Engineer: A phenylalanine sits on a strand near the start of our target, the putative mRNA interferase YoeB from Cruoricaptor ignavus, and the nanobody lies against it.

The target sequence is: MGQYFIEYSKRAAKDLKSLSTSSSPAIKKKIENLLEELENHPRKGIGSPERLKYYNGEIYSRTINKKDRLVYEILESEKVIIVVQFLGHYDDK

The starting nanobody is: QVQLVESGGGLVQPGRSLRLSCAASGYDIEYKRMAWYRQAPGKQRELVASITPFGTPSYADSVKGRFTISRDNGKNTVYLQMNSLKPEDTAVYYCNVVGNRYWGQGTQVTVSS

Predicted structure:
Amino acid sequence: MGQYFIEYSKRAAKDLKSLSTSSSPAIKKKIENLLEELENHPRKGIGSPERLKYYNGEIYSRTINKKDRLVYEILESEKVIIVVQFLGHYDDK
Amino acid sequence: QVQLVESGGGLVQPGRSLRLSCAASGYDIEYKRMAWYRQAPGKQRELVASITPFGTPSYADSVKGRFTISRDNGKNTVYLQMNSLKPEDTAVYYCNVVGNRYWGQGTQVTVSS
Repeated sequence: MGQYFIEYSKRAAKDLKSLSTSSSPAIKKKIENLLEELENHPRKGIGSPERLKYYNGEIYSRTINKKDRLVYEILESEKVIIVVQFLGHYDDK
Repeated sequence: QVQLVESGGGLVQPGRSLRLSCAASGYDIEYKRMAWYRQAPGKQRELVASITPFGTPSYADSVKGRFTISRDNGKNTVYLQMNSLKPEDTAVYYCNVVGNRYWGQGTQVTVSS
């Protein structure tokens, strides 16, 4: 079984804290489901996973809502997922 | 290095309660999905309860209604309140970040007459 350890960038931690206080129960539930999928099968599942080929590393994007995307990097050899962001579109930072 | 230290175990009679604590050092658990696991002699380690970064708990069927997982991010600590303890709850209890492969020593819970 693939069991991945999730790390958060400073941006992702800030986004998650903002979502914790301001987002609807439905959005929170989708984020919880997305994170659980990253722990177990980070390359497939809900939110239309899309490989972002323009960047170095194995980076995916998944839809949270119309304006927000979960962006994360898979460090397969370490079995680590680095979540880059939850809010907005990925623009390299 | 991630360090998780479990405490609060002991020997208790059936029907009694214990509260386990899991203190983290070396990193912030606020954004992590945290879990309690247990391992009885001769058995595989099993998930007992988990709690999301948003505070949503989940429980194994065998403990649902009796155990409560909670977190205090200000203390960087996770708890497991265990009520109505049964002999089958006897195990070493471990706390971990979901997906982390390194385990602490755990805390022994023994439920016996």

How does the rest of the site look?

Analyst: With each chain numbered sequentially, that residue is target F5. The binder's CDR3 lies against it, CDR1 runs along target I6 to Y8 and reaches a helix, and CDR2 meets the helical surface around target L16 and E32. Every structure and outcome here is a prediction, with no measured affinity behind it. Each round is compared with the parent, the best design so far.

Engineer: Is V98Y, in CDR3, likely to strengthen binding?

Analyst: No, it probably weakens it greatly. Valine rests against target E39, while the tyrosine variant cannot be placed reliably. The ring may be too bulky there. The parent stays.

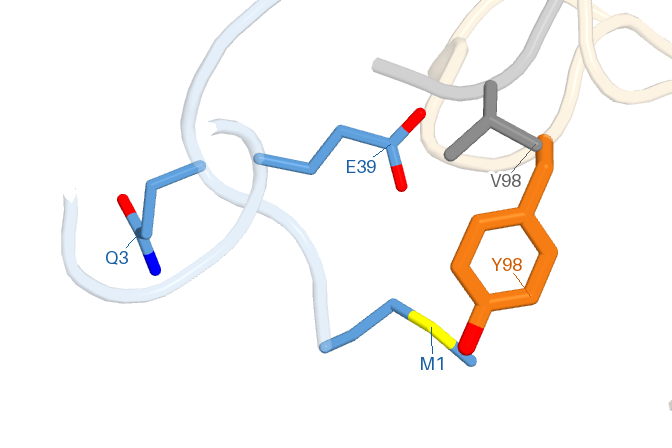
Binder V98Y near target M1, Q3 and E39, with the old side chain gray, the new one orange and target residues blue. Only one of the repeated predictions is pictured each time, with dashes for its possible hydrogen bonds; only those that persist from model to model count as bonds in the text.

Engineer: Would you expect E30F with R101I to help the binder engage?

Analyst: No, the pair should hinder it badly. In CDR1, E30 forms a salt bridge with target K17; in CDR3, R101 touches target K79. The variant has no dependable pose and is dropped. Losing the bridge may matter, but the substitutions cannot be separated.

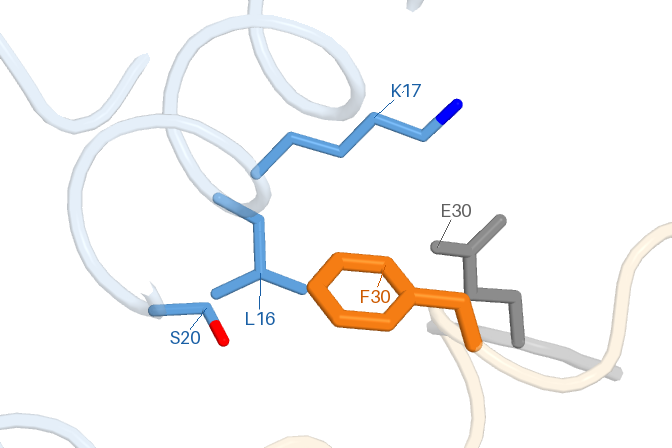
Binder E30F beside target L16, K17 and S20.

Engineer: Is binding enhanced by Y31F, in CDR1?

Analyst: Yes, it is predicted to be. The backbone hydrogen bond to target Y8 survives, while the ring's neighbours shift from target Y8, A13 and L16 to L16, K17 and S20. Binder R33 also gains a salt bridge to target E36. A ring without its hydroxyl may settle better against this helix. This becomes the parent.

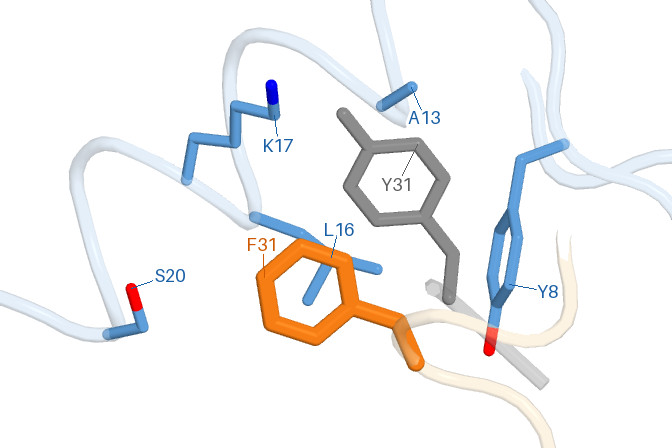
Binder Y31F among target Y8, A13, L16, K17 and S20.

Engineer: Is Y27E, also in CDR1, harmful or helpful?

Analyst: Harmful, by the prediction. Tyrosine leans on target F5, whereas glutamate gives that up and brings a negative charge close to target E7. Lost packing and repulsion plausibly both contribute, and Y27 stays.

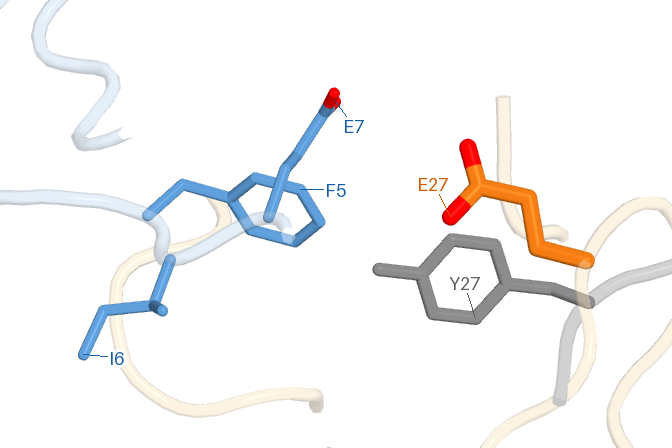
Binder Y27E near target F5, I6 and E7.

Engineer: Are K32Q and G99N together likely to strengthen binding?

Analyst: Yes, likely. In CDR1, position 32 gives up a salt bridge to target E7 and contact with Y8, and the glutamine hydrogen-bonds to the target's I6 backbone. In CDR3, glycine only grazes the target, but asparagine nestles against target Q3 and Y4 and hydrogen-bonds to the backbones of Y4 and E39. Those bonds may outweigh the lost charge pairs, which include binder R33 with target E36. Neither substitution can be credited alone, and both carry forward.

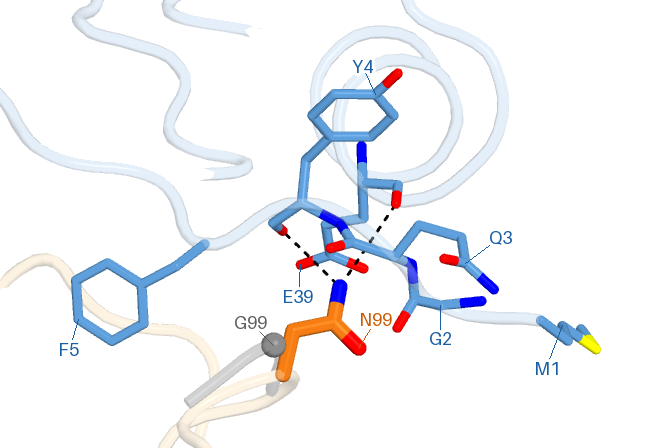
Binder G99N beside target M1 through F5 and E39.

Engineer: Should T52I, in CDR2, help engagement?

Analyst: No, it should hinder it severely. Threonine hydrogen-bonds to target E32; isoleucine still touches that residue but has no hydroxyl to offer. Binder T56 loses its bond to E32 too, and N99 its bond to target E39. The carboxylate seems to need polar partners, so T52 stays.

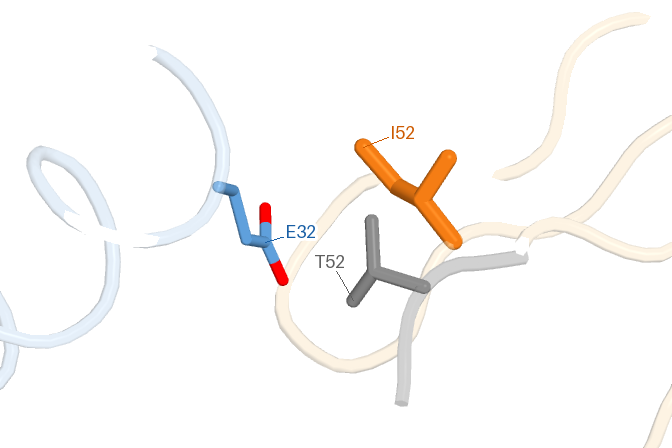
Binder T52I next to target E32.

Engineer: Does the reversal F31Y enhance binding in this parent?

Analyst: No, predicted binding is essentially unaltered. Both rings meet target Y8, A13 and L16, though tyrosine loses the K17 contact and the backbone bond to Y8. Phenylalanine's earlier advantage therefore seems to depend on its surroundings, and is no general penalty on the hydroxyl. F31 stays.

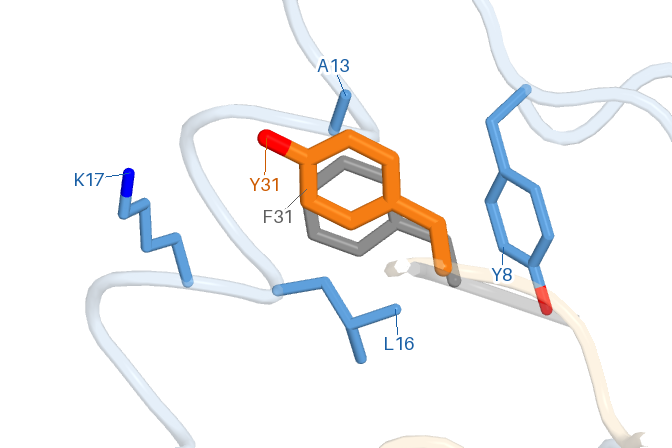
Binder F31Y among target Y8, A13, L16 and K17.

Engineer: Is Y27F with V97S harmful or helpful?

Analyst: Very harmful, in the model. Both original residues touch target F5. Serine still does, from CDR3, but F27 keeps no stable contact, and binder N99 shifts onto F5 and loses both hydrogen bonds. Disturbed packing around F5 may unsettle the loop, though either substitution could be responsible. Neither is kept.

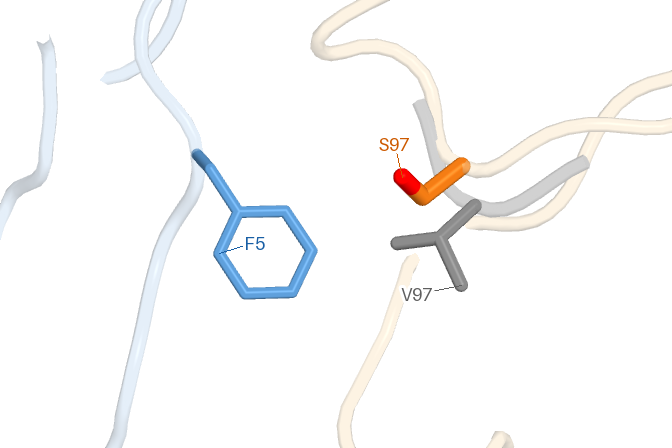
Binder V97S beside target F5.

Engineer: Is F31W likely to strengthen binding?

Analyst: No, it is probably neutral. Tryptophan preserves the backbone bond to target Y8 and the contacts with Y8, A13, L16 and K17, and adds S20. This spot apparently has room for any of the three aromatics without rewarding extra size. The parent is unchanged.

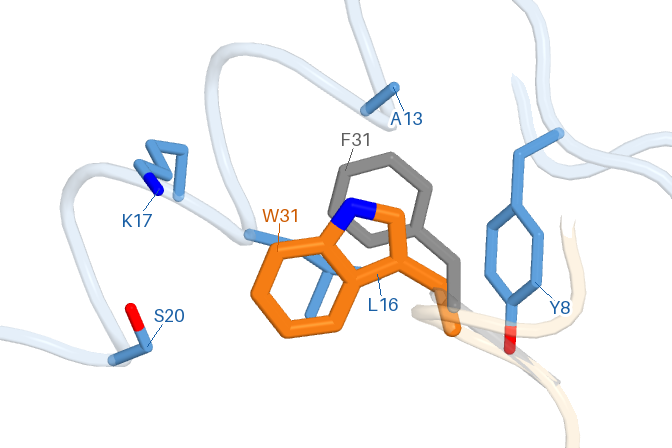
Binder F31W among target Y8, A13, L16, K17 and S20.

Engineer: Would you expect N99S to help?

Analyst: No, it should hinder engagement greatly. Serine touches target F5 but loses asparagine's contacts with Q3 and Y4 and its bonds to the Y4 and E39 backbones. Binder R101 and Y102 pick up new contacts without compensating. Serine is probably too short to link those two stretches of target, so N99 stays.

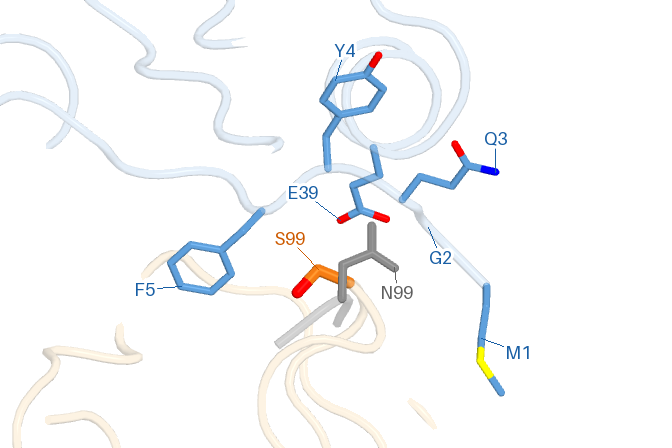
Binder N99S beside target M1 through F5 and E39.

Engineer: Is binding enhanced by F54I, in CDR2?

Analyst: No, it is predicted to fall sharply. Phenylalanine lies among target L16, S20, K28, I31 and E32, spanning two helices. With isoleucine, no convincing complex emerges. Hydrophobicity alone seems insufficient, perhaps because a branched chain cannot fill the space of a flat ring. F54 stays.

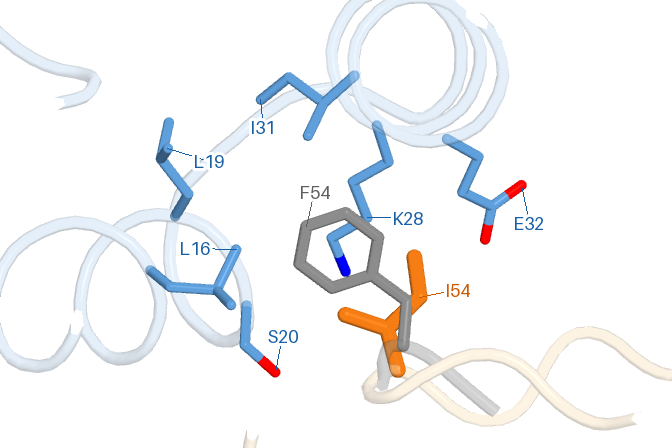
Binder F54I laid onto the parent's pose, with target L16, L19, S20, K28, I31 and E32.

Engineer: Is F31D with R33N, both in CDR1, harmful or helpful?

Analyst: Predicted to be very harmful, and the binder's position becomes uncertain. The pair removes the ring against target Y8, A13, L16 and K17, along with the salt bridge to target E39. Either loss might suffice, and the parent stands.

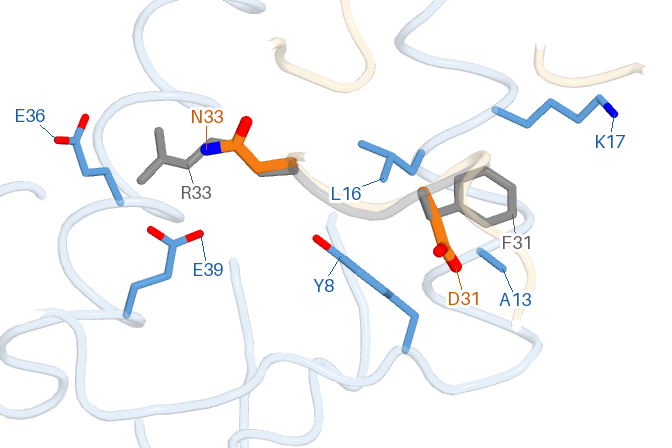
Binder F31D and R33N laid onto the parent's pose, with target Y8, A13, L16, K17, E36 and E39.

Engineer: Is D28S likely to strengthen binding?

Analyst: No, probably neutral. Neither aspartate nor serine makes lasting contact with the target from this CDR1 position, which would explain the indifference. D28 stays.

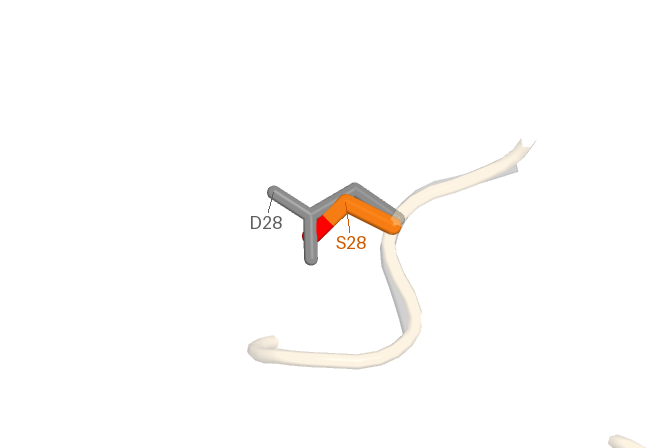
Binder D28S, with no target residue close enough to draw.

Engineer: Would P53L, in CDR2, help the binder engage?

Analyst: Yes, it should. Proline only brushes target L16, whereas leucine sits against both L16 and L35. Binder F54 gives up its L16 contact, and R33 regains contact with target E36. The longer nonpolar chain probably fills space between the target's two leucines. This is the new parent.

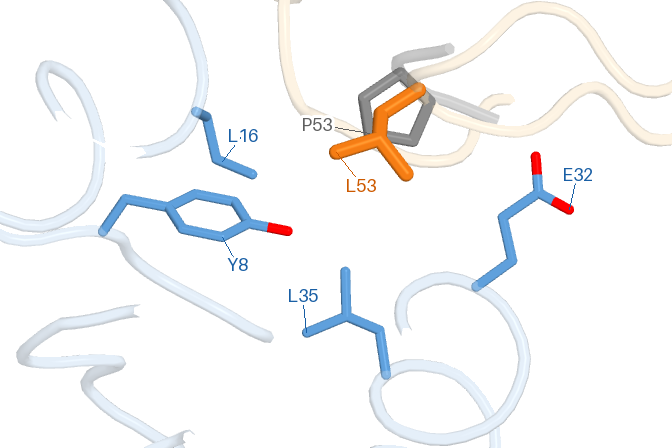
Binder P53L among target Y8, L16, E32 and L35.

Engineer: Does R33K enhance binding?

Analyst: No, it is computed to be essentially unaltered. Lysine loses arginine's contact with target E36 but keeps the salt bridge to E39, suggesting that the positive charge is what counts. R33 stays.

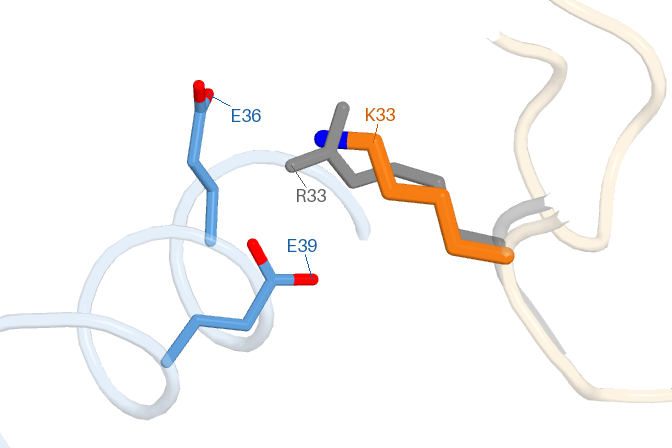
Binder R33K near target E36 and E39.

Engineer: Is F54N harmful or helpful?

Analyst: Strongly harmful, as modelled. Asparagine hydrogen-bonds to target E32 and the K28 backbone, but loses the ring's packing with S20, K28 and I31, and binder T56 loses its bond to E32. The new bonds apparently cannot repay the lost surface. The parent stands.

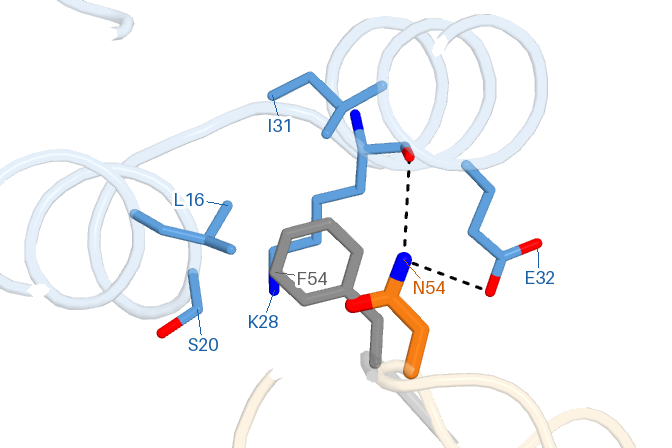
Binder F54N among target L16, S20, K28, I31 and E32.

Engineer: Is F54E with R101Y likely to strengthen binding?

Analyst: No, it probably weakens it greatly, and no trustworthy pose results. Glutamate replaces the ring with a negative charge that would lie near target E32, while R101 only skims target K79 in the parent. I suspect position 54, but the pair cannot establish that. Both are dropped.

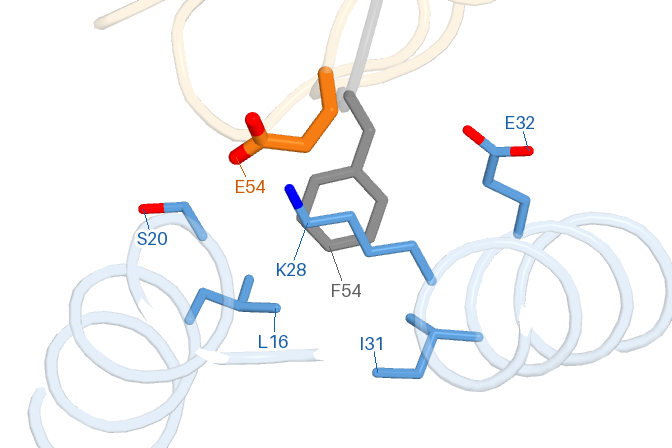
Binder F54E laid onto the parent's pose, with target L16, S20, K28, I31 and E32.

Engineer: Would you expect R33W to help?

Analyst: No, it should hinder engagement badly. Tryptophan touches target E32 and E36 but forfeits the salt bridge to E39, and binder F31 loses contact with target A13. Since lysine is tolerated, this acidic patch seems to want charge over bulk. R33 stays.

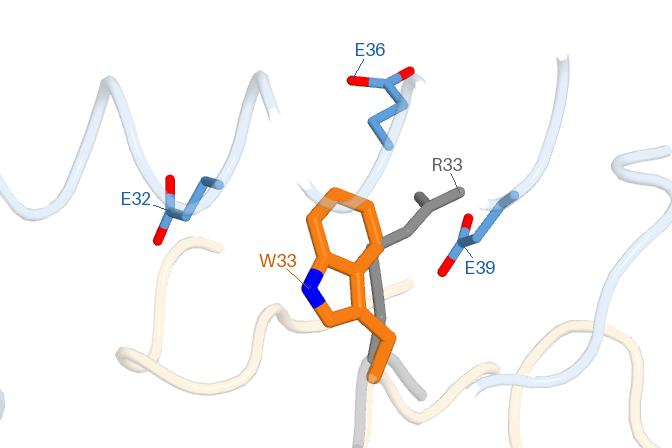
Binder R33W near target E32, E36 and E39.

Engineer: Is binding enhanced by F54Q?

Analyst: No, it is predicted to be greatly diminished, with no reliable placement. Glutamine is longer than asparagine, yet presumably still cannot reproduce the ring's fit against target S20, K28, I31 and E32. F54 stays.

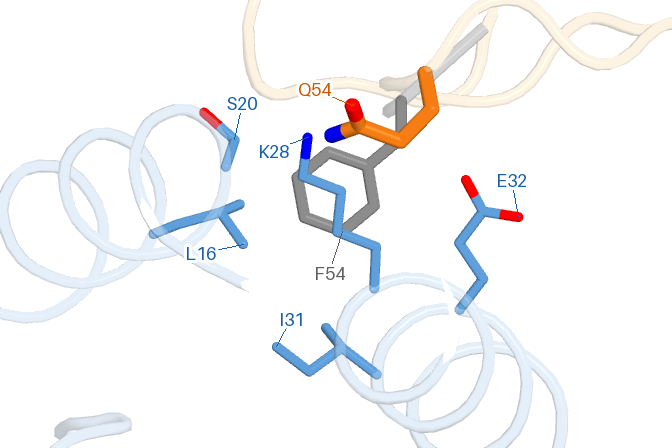
Binder F54Q laid onto the parent's pose, with target L16, S20, K28, I31 and E32.

Engineer: Which design comes out best overall?

Analyst: The one carrying Y31F, K32Q, P53L and G99N. It is predicted to bind far better than the start, with a confidently modelled interface.

Its sequence is: QVQLVESGGGLVQPGRSLRLSCAASGYDIEFQRMAWYRQAPGKQRELVASITLFGTPSYADSVKGRFTISRDNGKNTVYLQMNSLKPEDTAVYYCNVVNNRYWGQGTQVTVSS

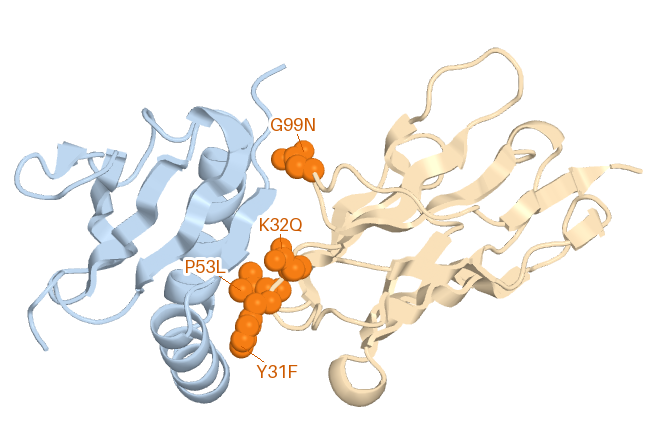
The whole final complex, with the target pale blue, the binder pale orange and side chains that differ from the start as orange spheres.

Engineer: What does this target want from a binder?

Analyst: On the helices, the predictions favor phenylalanine at binder 54, leucine at 53 against target L16 and L35, and an aromatic at 31. The target's acidic residues call for complementary partners: hydroxyls at binder 52 and 56 for E32, and arginine or lysine at 33 for E39. Near the target's N terminus, they favor asparagine at binder 99 bonding to backbone, with Y27 and V97 retained around target F5. Q32 fits there too, though its own contribution is unresolved.

They disfavor smaller or polar replacements at binder 54, isoleucine at 52, serine at 99, bulky rings at 33 or 98, and a negative charge at 27 beside target E7.